The target was a CSN8/PSMD8/EIF3K domain-containing protein from Aspergillus.

Target sequence: MPSLLHRYRYEARALTQRVPQSVSQNDPSLQNCSVVLRAVWQRNYEQVYKALRELPWSEQLKPIVSKYDAHFQEKTFKEVSRAYEAIRPAAAASYLGLDPDLAEQGDPAIIQKFTAREWKWDKETKLLHPKPIPVVPETTGDPSQGLDQIMALISKYGG

Starting minibinder sequence: MSEKEERKFEIFQQLVDLIEEYLDIVEESDLNDSKKNEVYQVMRLFPILFANVFEDDDDIEEIEEFFELAKKVLGKIYKEFKKN

Computed backbone of the complex, before any changes:
């Protein structure tokens, strides 16, 4: 039986296969979606925002695309907060779909987007210090997290 | 499985069921190919984007917001379909 992670993709693939092949081959919206998802898989953060904001989307899809943009930005805020004790404003801006040149210049509007989330701005070093994220899982005792930690310890000492 | 992961799967399955119902209606309709293609274009993007969100996001409230938005969008498409 496939894992739960593969089950979402399996169901999505089955649905897309019901659409006639002639629609698939010439569908600009499907091509746009593929560009977004490829960028997400490649962790090409700037390309994700560029595709979401600059590609032509149908009117019916624009609310979903806009919500996905906000979702991706929020998820990436959390990832950067977990990954960095300090980060240059240009790098943080690139991860978050903000102007990296204005961020590096210390543009007050850009810097405020970080400080409003309680990130610290150190003017002497010109580094942002992300706010530490509280306990990552809202479900304490997620078995996969606990198992991953145990497996990492086993690999470290056994290998 | 965690209670959150089980709830996420239930929501995703409800979305899949809803899309399949709409696809059945479109396939059986006597609308011209141009109108059917407009509906198909929108219908195929939902499962691809939503599978990506559901795989990566543990925030059940955000998952529910995505589902409610999807239902609203699909409802609008269905209404446009019925008008013609």
């Amino acid at each position: 039986m496939p894992s739960l992670l593969h089950r979402y993709r399996y169901e999505a693939r089955a649905l897309t296969q019901r659409v006639p092949q002639s629609v698939s081959q010439n569908d600009p919206s499907l091509q746009n979606c593929s560009v977004v998802l490829r960028a997400v898989w490649q962790r090409n953060y700037e390309q994700v925002y560029k595709a979401l904001r600059e590609l032509p989307w149908s009117e019916q899809l624009k609310p979903i695309v806009s919500k996905y943009d906000a979702h991706f930005q929020e998820k990436t805020f959390k990832e950067v907060s977990r990954a960095y004790e300090a980060i240059r404003p240009a790098a943080a801006a690139s991860y978050l779909g903000l102007d990296p040149d204005l961020a590096e210049q210390g543009d007050p509007a850009i810097i405020q987007k970080f400080t409003a989330r309680e990130w610290k701005w150190d003017k002497e070093t010109k580094l942002l210090h992300p706010k530490p994220i509280p306990v990552v899982p809202e479900t304490t005792g997620d078995p996969s997290q606990g198992l991953d930690q145990i497996m990492a310890l086993i690999s470290k000492y056994g290998g | 499985m965690s209670e959150k992961e089980e709830r996420k799967f239930e929501i995703f399955q409800q979305l899949v069921d809803l899309i399949e119902e709409y696809l059945d209606i479109v396939e059986e309709s006597d609308l011209n190919d141009s109108k059917k293609n407009e509906v198909y274009q929108v219908m195929r993007l939902f499962p691809i984007l939503f599978a990506n969100v559901f795989e990566d996001d543990d925030d059940i409230e955000e998952i529910e917001e995505f589902f409610e938005l999807a239902k609203k969008v699909l409802g609008k498409i269905y209404k446009e379909f019925k008008k013609n």

All structures and binding effects described here were computed, not measured.

The mutant containing binder swaps Ile48 to Met and Phe66 to Ala was predicted to bind far more loosely than the starting design and was dropped. Ile48 had rested against target Thr16 and Leu37, and Phe66 against target Lys67, Tyr68 and His71. No reliable complex emerged, and neither swap could be singled out.

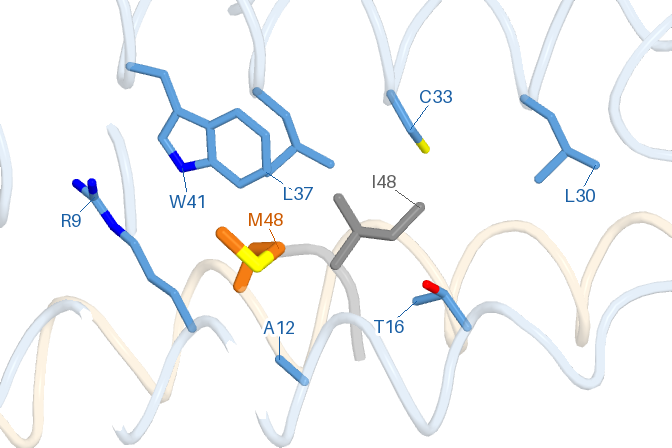
Ile48 to Met near target Thr16 and Leu37, with the old side chain gray, the new one orange and target residues blue. The close-ups each come from a single predicted structure, whose polar contacts are dashed; the description keeps to bonds found in a majority of the models.

Ile48 to Pro, compared with the starting design, was predicted to enhance affinity greatly, and this mutant became the incumbent. Proline kept the contact with target Leu37 and exchanged target Thr16 for Ala12, while binder Val73 left target Ile64. The compact, rigid ring may have suited this largely nonpolar patch or reshaped the second helix favorably.

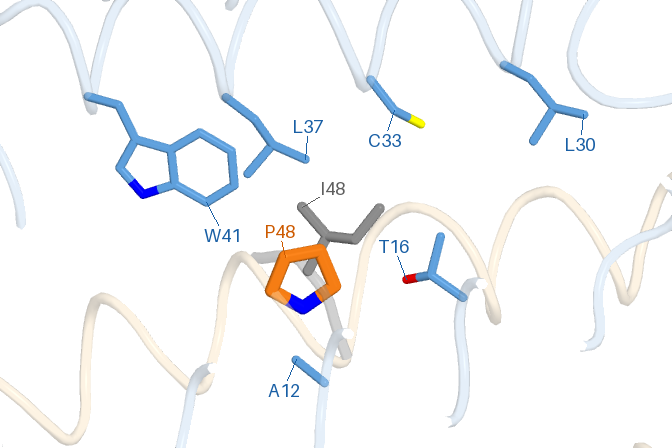
Ile48 to Pro near target Ala12, Thr16 and Leu37.

Gln41 to Ser with Phe50 to Tyr likely gave a much poorer binder, and the incumbent stayed. Gln41 had lain against target Ser29, Leu30 and Leu61; serine hydrogen-bonded to Ser29 and kept Leu61 but lost Leu30. Tyr50 lacked the phenylalanine's contact with target Ile64. Reduced nonpolar packing at either site could have been responsible.

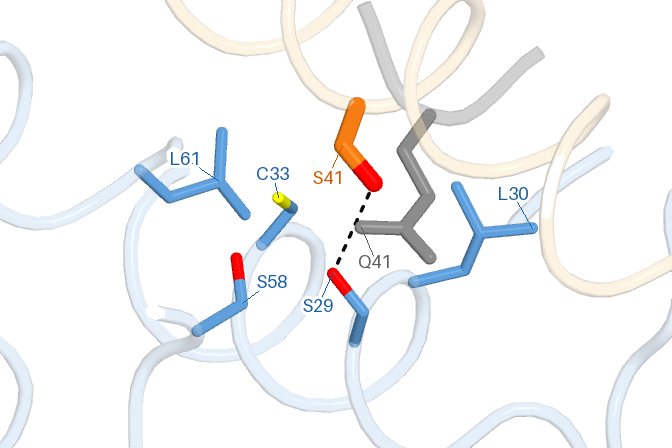
Gln41 to Ser near target Ser29, Leu30 and Leu61.

Glu27 to Phe with Glu38 to Ala likely made the binder far looser than the incumbent, and both were discarded. Glu27 had formed a salt bridge with target Arg18, which phenylalanine cannot do, whereas Glu38 had no lasting contact. Losing a polar partner for Arg18 was a plausible cause, but the mutant could not be docked with confidence.

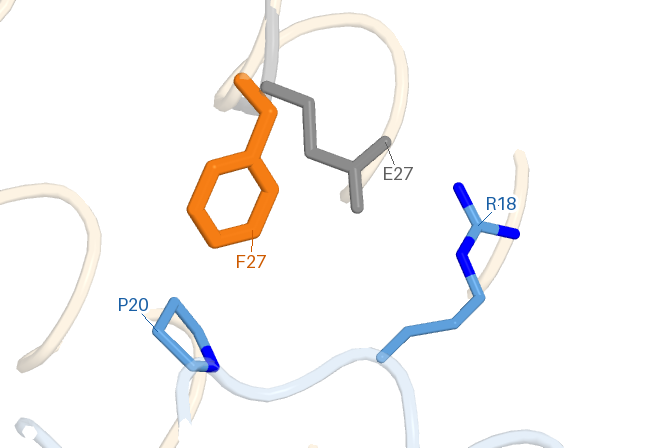
Glu27 to Phe, laid onto the earlier pose, near target Arg18 and Pro20.

With Glu27 to Gln and Phe46 to Ile, the binder was predicted to hold the target more firmly, and both swaps joined the incumbent. Gln27 replaced the salt bridge with hydrogen bonds to the side chain and backbone of target Arg18, suggesting that a neutral amide could serve there. Ile46 kept target Ile64 but gave up Leu61. Binder Met43 and Val73 gained contacts with target Leu15 and Ile64, respectively. The credit could not be divided between the swaps.

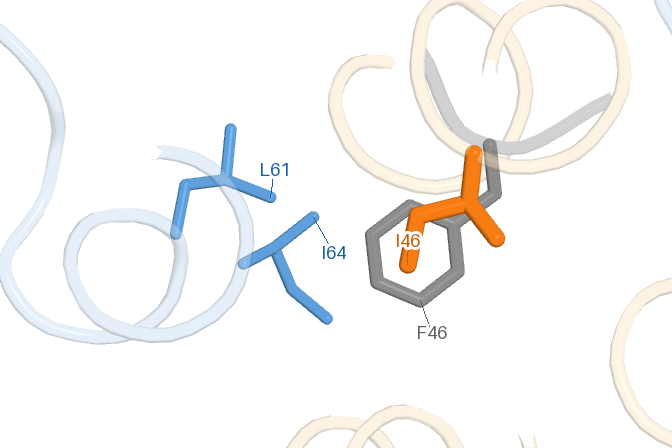
Phe46 to Ile near target Leu61 and Ile64.

The mutant with Asn37 to Ala and Val42 to Asp looked like a worse binder in the model and was set aside. Position 37 traded a hydrogen bond to target Asp27 for contact with target Val23. Val42 had only grazed target Leu61; aspartate pressed against it and hydrogen-bonded to target Ser58. Binder Tyr40 and Gln41 both lost target Leu30, and new contacts, including a salt bridge from binder Arg44 to target Asp27, apparently did not compensate.

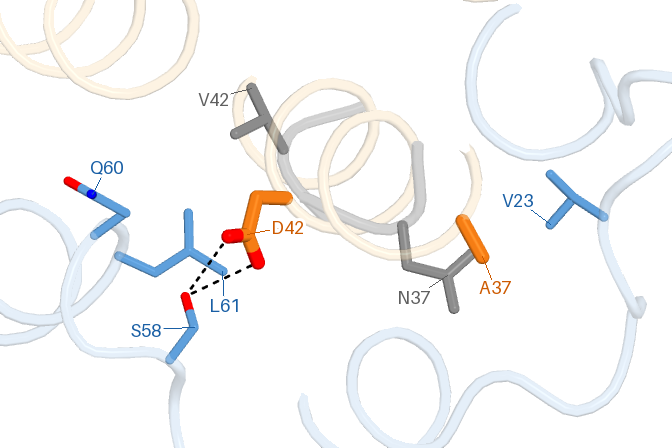
Val42 to Asp and Asn37 to Ala near target Val23, Ser58 and Leu61, with the old binder laid onto the new pose.

The sequence containing Phe54 to Ala and Phe66 to Leu was predicted to bind about as tightly as the incumbent, which was retained. Ala54 barely reached target Tyr8, where the ring had packed. Leu66 lost target Tyr68 and His71 and only brushed Lys67. New contacts from binder Glu38 to target Ser58, Gln60 and Leu61 may have offset these losses.

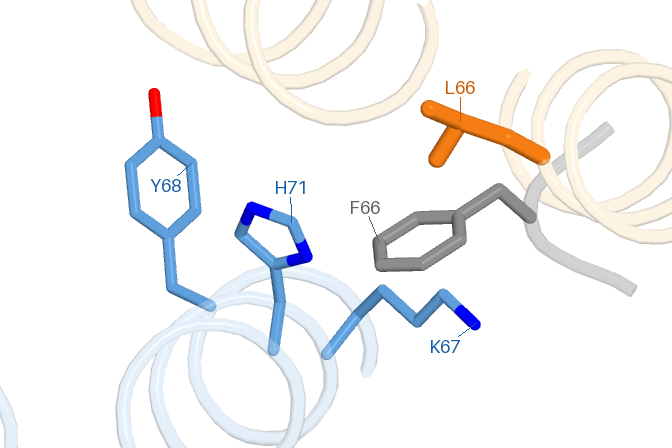
Phe66 to Leu near target Lys67, Tyr68 and His71.

Tyr40 to Lys with Leu69 to His was predicted to reduce affinity sharply, and neither was kept. Tyr40 had covered target Val19, Pro20, Val23 and Leu30, and Leu69 had met target Pro63, Ile64 and Lys67. More polar side chains may have suited these mostly nonpolar patches poorly, although the mutant's placement was too uncertain to tell.

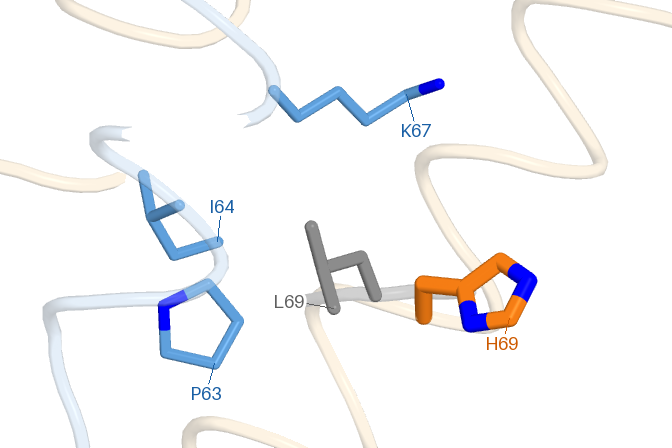
Leu69 to His, laid onto the earlier pose, near target Pro63, Ile64 and Lys67.

Phe66 to Leu with Leu69 to His likely gave a far poorer binder and was rejected. The original residues had together covered target Pro63, Ile64, Lys67, Tyr68 and His71 from the binder's third helix. Again no dependable complex was obtained, as with the previous His69 mutant.

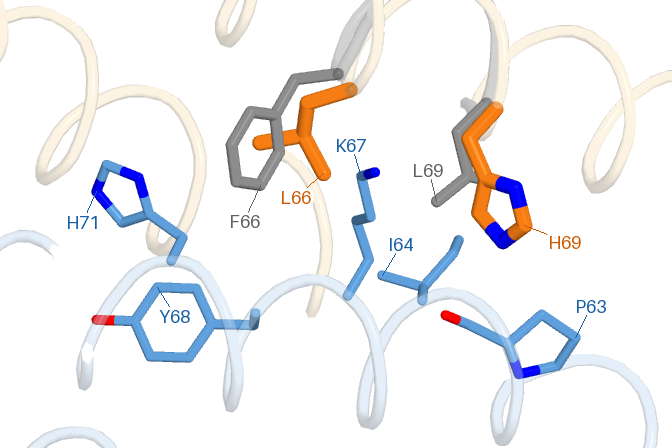
Leu69 to His and Phe66 to Leu near target Ile64, Lys67 and Tyr68.

Phe66 to Leu alone likely made the binder much looser, leaving the incumbent in place. Leucine retained target Lys67 but lost Tyr68 and His71, suggesting that the larger aromatic ring was needed to span them. The same swap had been tolerated alongside Phe54 to Ala, so its cost seemed to depend on context, for reasons the contacts did not settle.

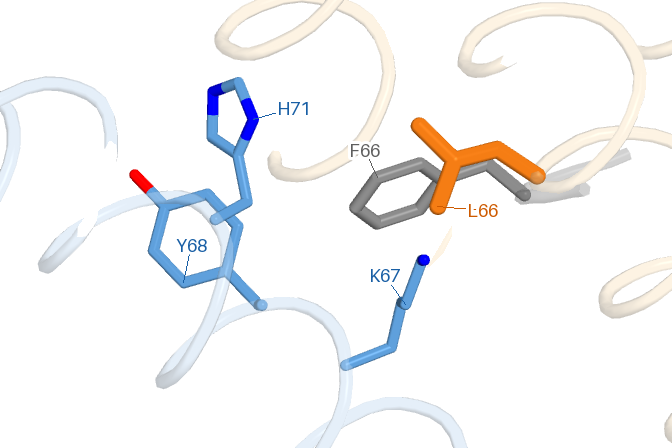
Phe66 to Leu near target Lys67, Tyr68 and His71.

With Glu6 to Asp and Glu62 to Pro, the binder was predicted to hold the target far less firmly, and the pair was dropped. Position 6 went from no stable contact to skimming target Arg7. Pro62 could not reproduce the glutamate's hydrogen bond to target His71 and may also have distorted the third helix. Binder Phe50 lost target Ile64.

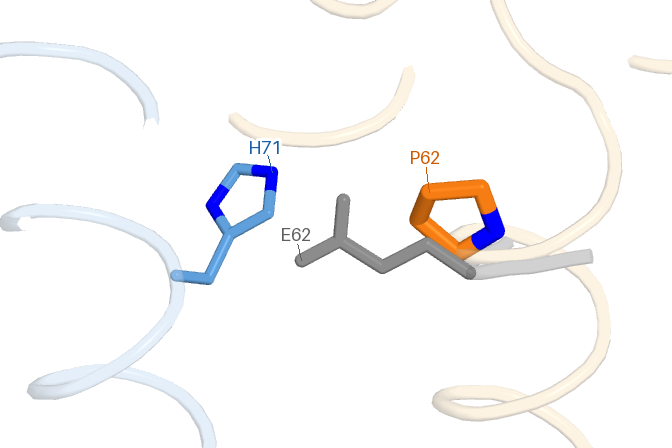
Glu62 to Pro near target His71.

The mutant with Leu49 to Val and Leu69 to Met looked much worse than the incumbent in the model and was not adopted. The shorter Val49 kept target Tyr68 but no longer reached Leu37, while Met69 preserved the leucine's partners. Binder Met43, Phe50 and Ile77 also lost contacts. This hinted that length mattered at position 49, though that swap was not tested alone.

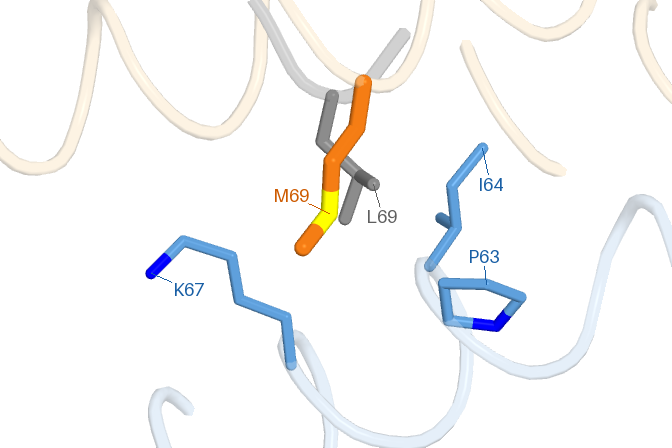
Leu69 to Met near target Pro63, Ile64 and Lys67.

The sequence containing Val53 to Tyr and Glu55 to Thr was predicted to bind far more loosely and was discarded. The bulkier Tyr53 kept target His71 but lost Tyr68. Thr55 met target Leu5, giving up the glutamate's packing on target Tyr8 and salt bridge with Arg9. A new salt bridge between binder Asp57 and target Arg82 seemingly fell short of replacing these.

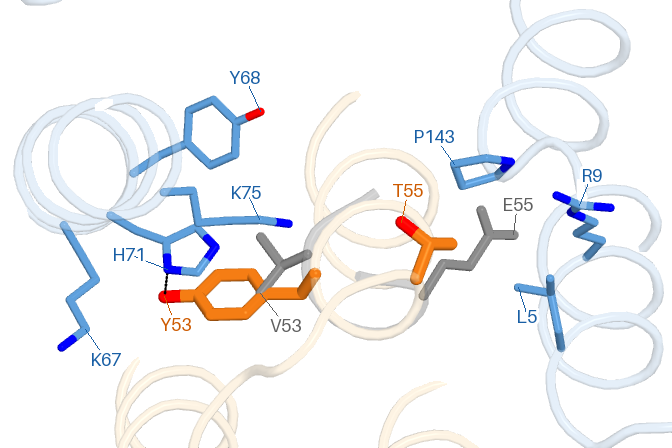
Glu55 to Thr and Val53 to Tyr near target Leu5, Arg9, Tyr68 and His71.

Lys8 to Arg with Glu38 to Ser was predicted to reduce affinity, so the incumbent stood. Before and after, position 8 scarcely met target Tyr8 and position 38 scarcely met target Gln60; the arginine also grazed target Thr140. These marginal contacts did not explain the decline.

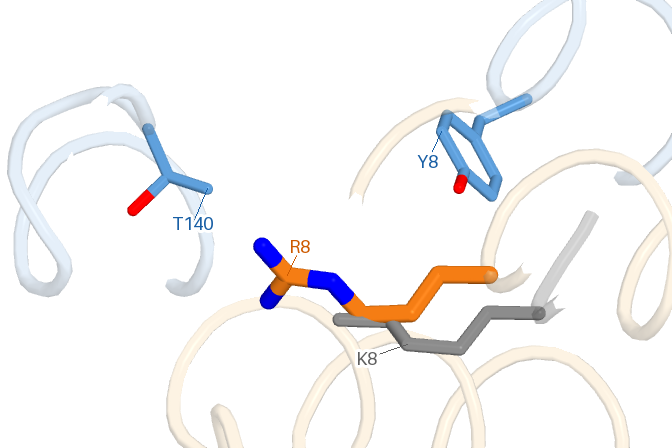
Lys8 to Arg near target Tyr8 and Thr140.

Tyr40 to Leu with Met43 to Arg likely gave a poorer binder and was not carried forward. Leu40 kept target Val23 and Leu30 but lost Val19 and Pro20, and position 43 moved from target Leu15 to Val19. Binder Gln27 also lost its hydrogen bond to the side chain of target Arg18. Thinner nonpolar coverage, or added positive charge near Arg18, may have contributed.

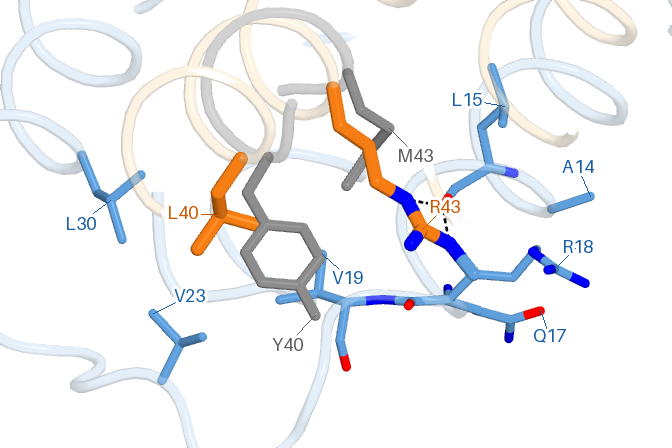
Met43 to Arg and Tyr40 to Leu near target Leu15, Arg18, Val19 and Val23.

Glu5 to Leu with Glu55 to Arg likely made the binder far looser, and the incumbent remained. Position 5, previously just touching target Tyr8, now packed against target Leu4, Gln149 and Leu153. Arg55 met target Leu5 but put a positive charge beside target Arg9, in place of the salt bridge. Both mutants lacking Glu55 fared much worse, consistent with a preference for an acid there, though each carried another swap.

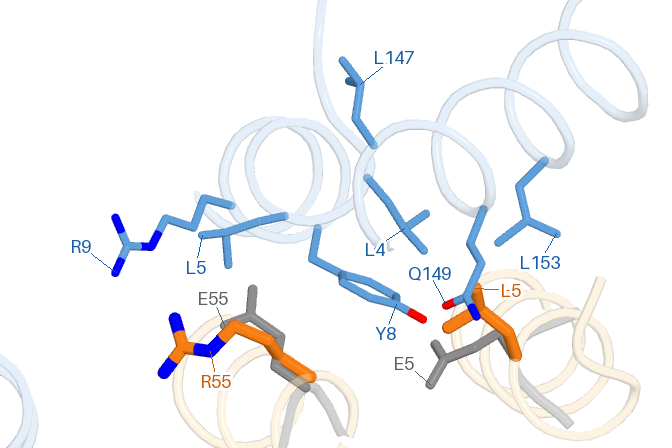
Glu55 to Arg and Glu5 to Leu near target Leu4, Arg9, Gln149 and Leu153.

The best design overall carried Glu27 to Gln, Phe46 to Ile and Ile48 to Pro. It was predicted to bind far better than the start, with a confidently modelled interface.

Final sequence: MSEKEERKFEIFQQLVDLIEEYLDIVQESDLNDSKKNEVYQVMRLIPPLFANVFEDDDDIEEIEEFFELAKKVLGKIYKEFKKN

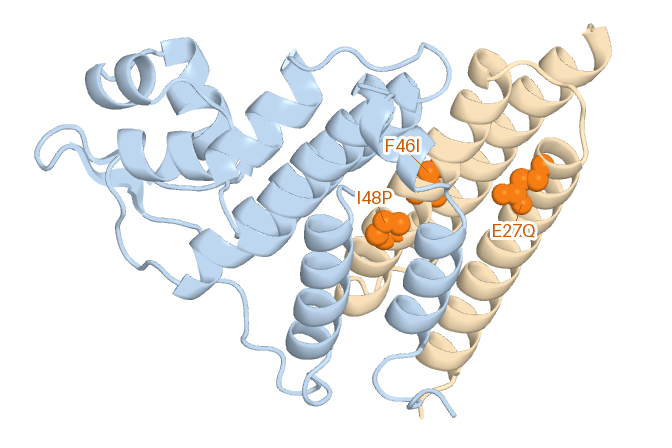
The final complex, with the target pale blue, the binder pale orange and the changed side chains as orange spheres.

The predictions favored a nonpolar core on the binder's second helix. Pro48, against target Ala12 and Leu37, gave the only gain traced to a single swap. Around it lay Leu49 on target Leu37 and Tyr68, Ile46 and Phe50 on target Ile64, Met43 on target Leu15, and a broad aromatic Tyr40 over target Val19, Pro20 and Val23. On the third helix, they favored Phe66 across target Lys67, Tyr68 and His71, with Leu69 alongside. Preferred polar partners were binder Gln27 for target Arg18, Glu55 for target Arg9 and Glu62 for target His71.

They generally disfavored shrinking the nonpolar side chains at binder positions 40, 49 and 66, putting polar groups on nonpolar patches, and placing positive charge near the target's arginines. Most of these preferences came from paired swaps and remained inferences.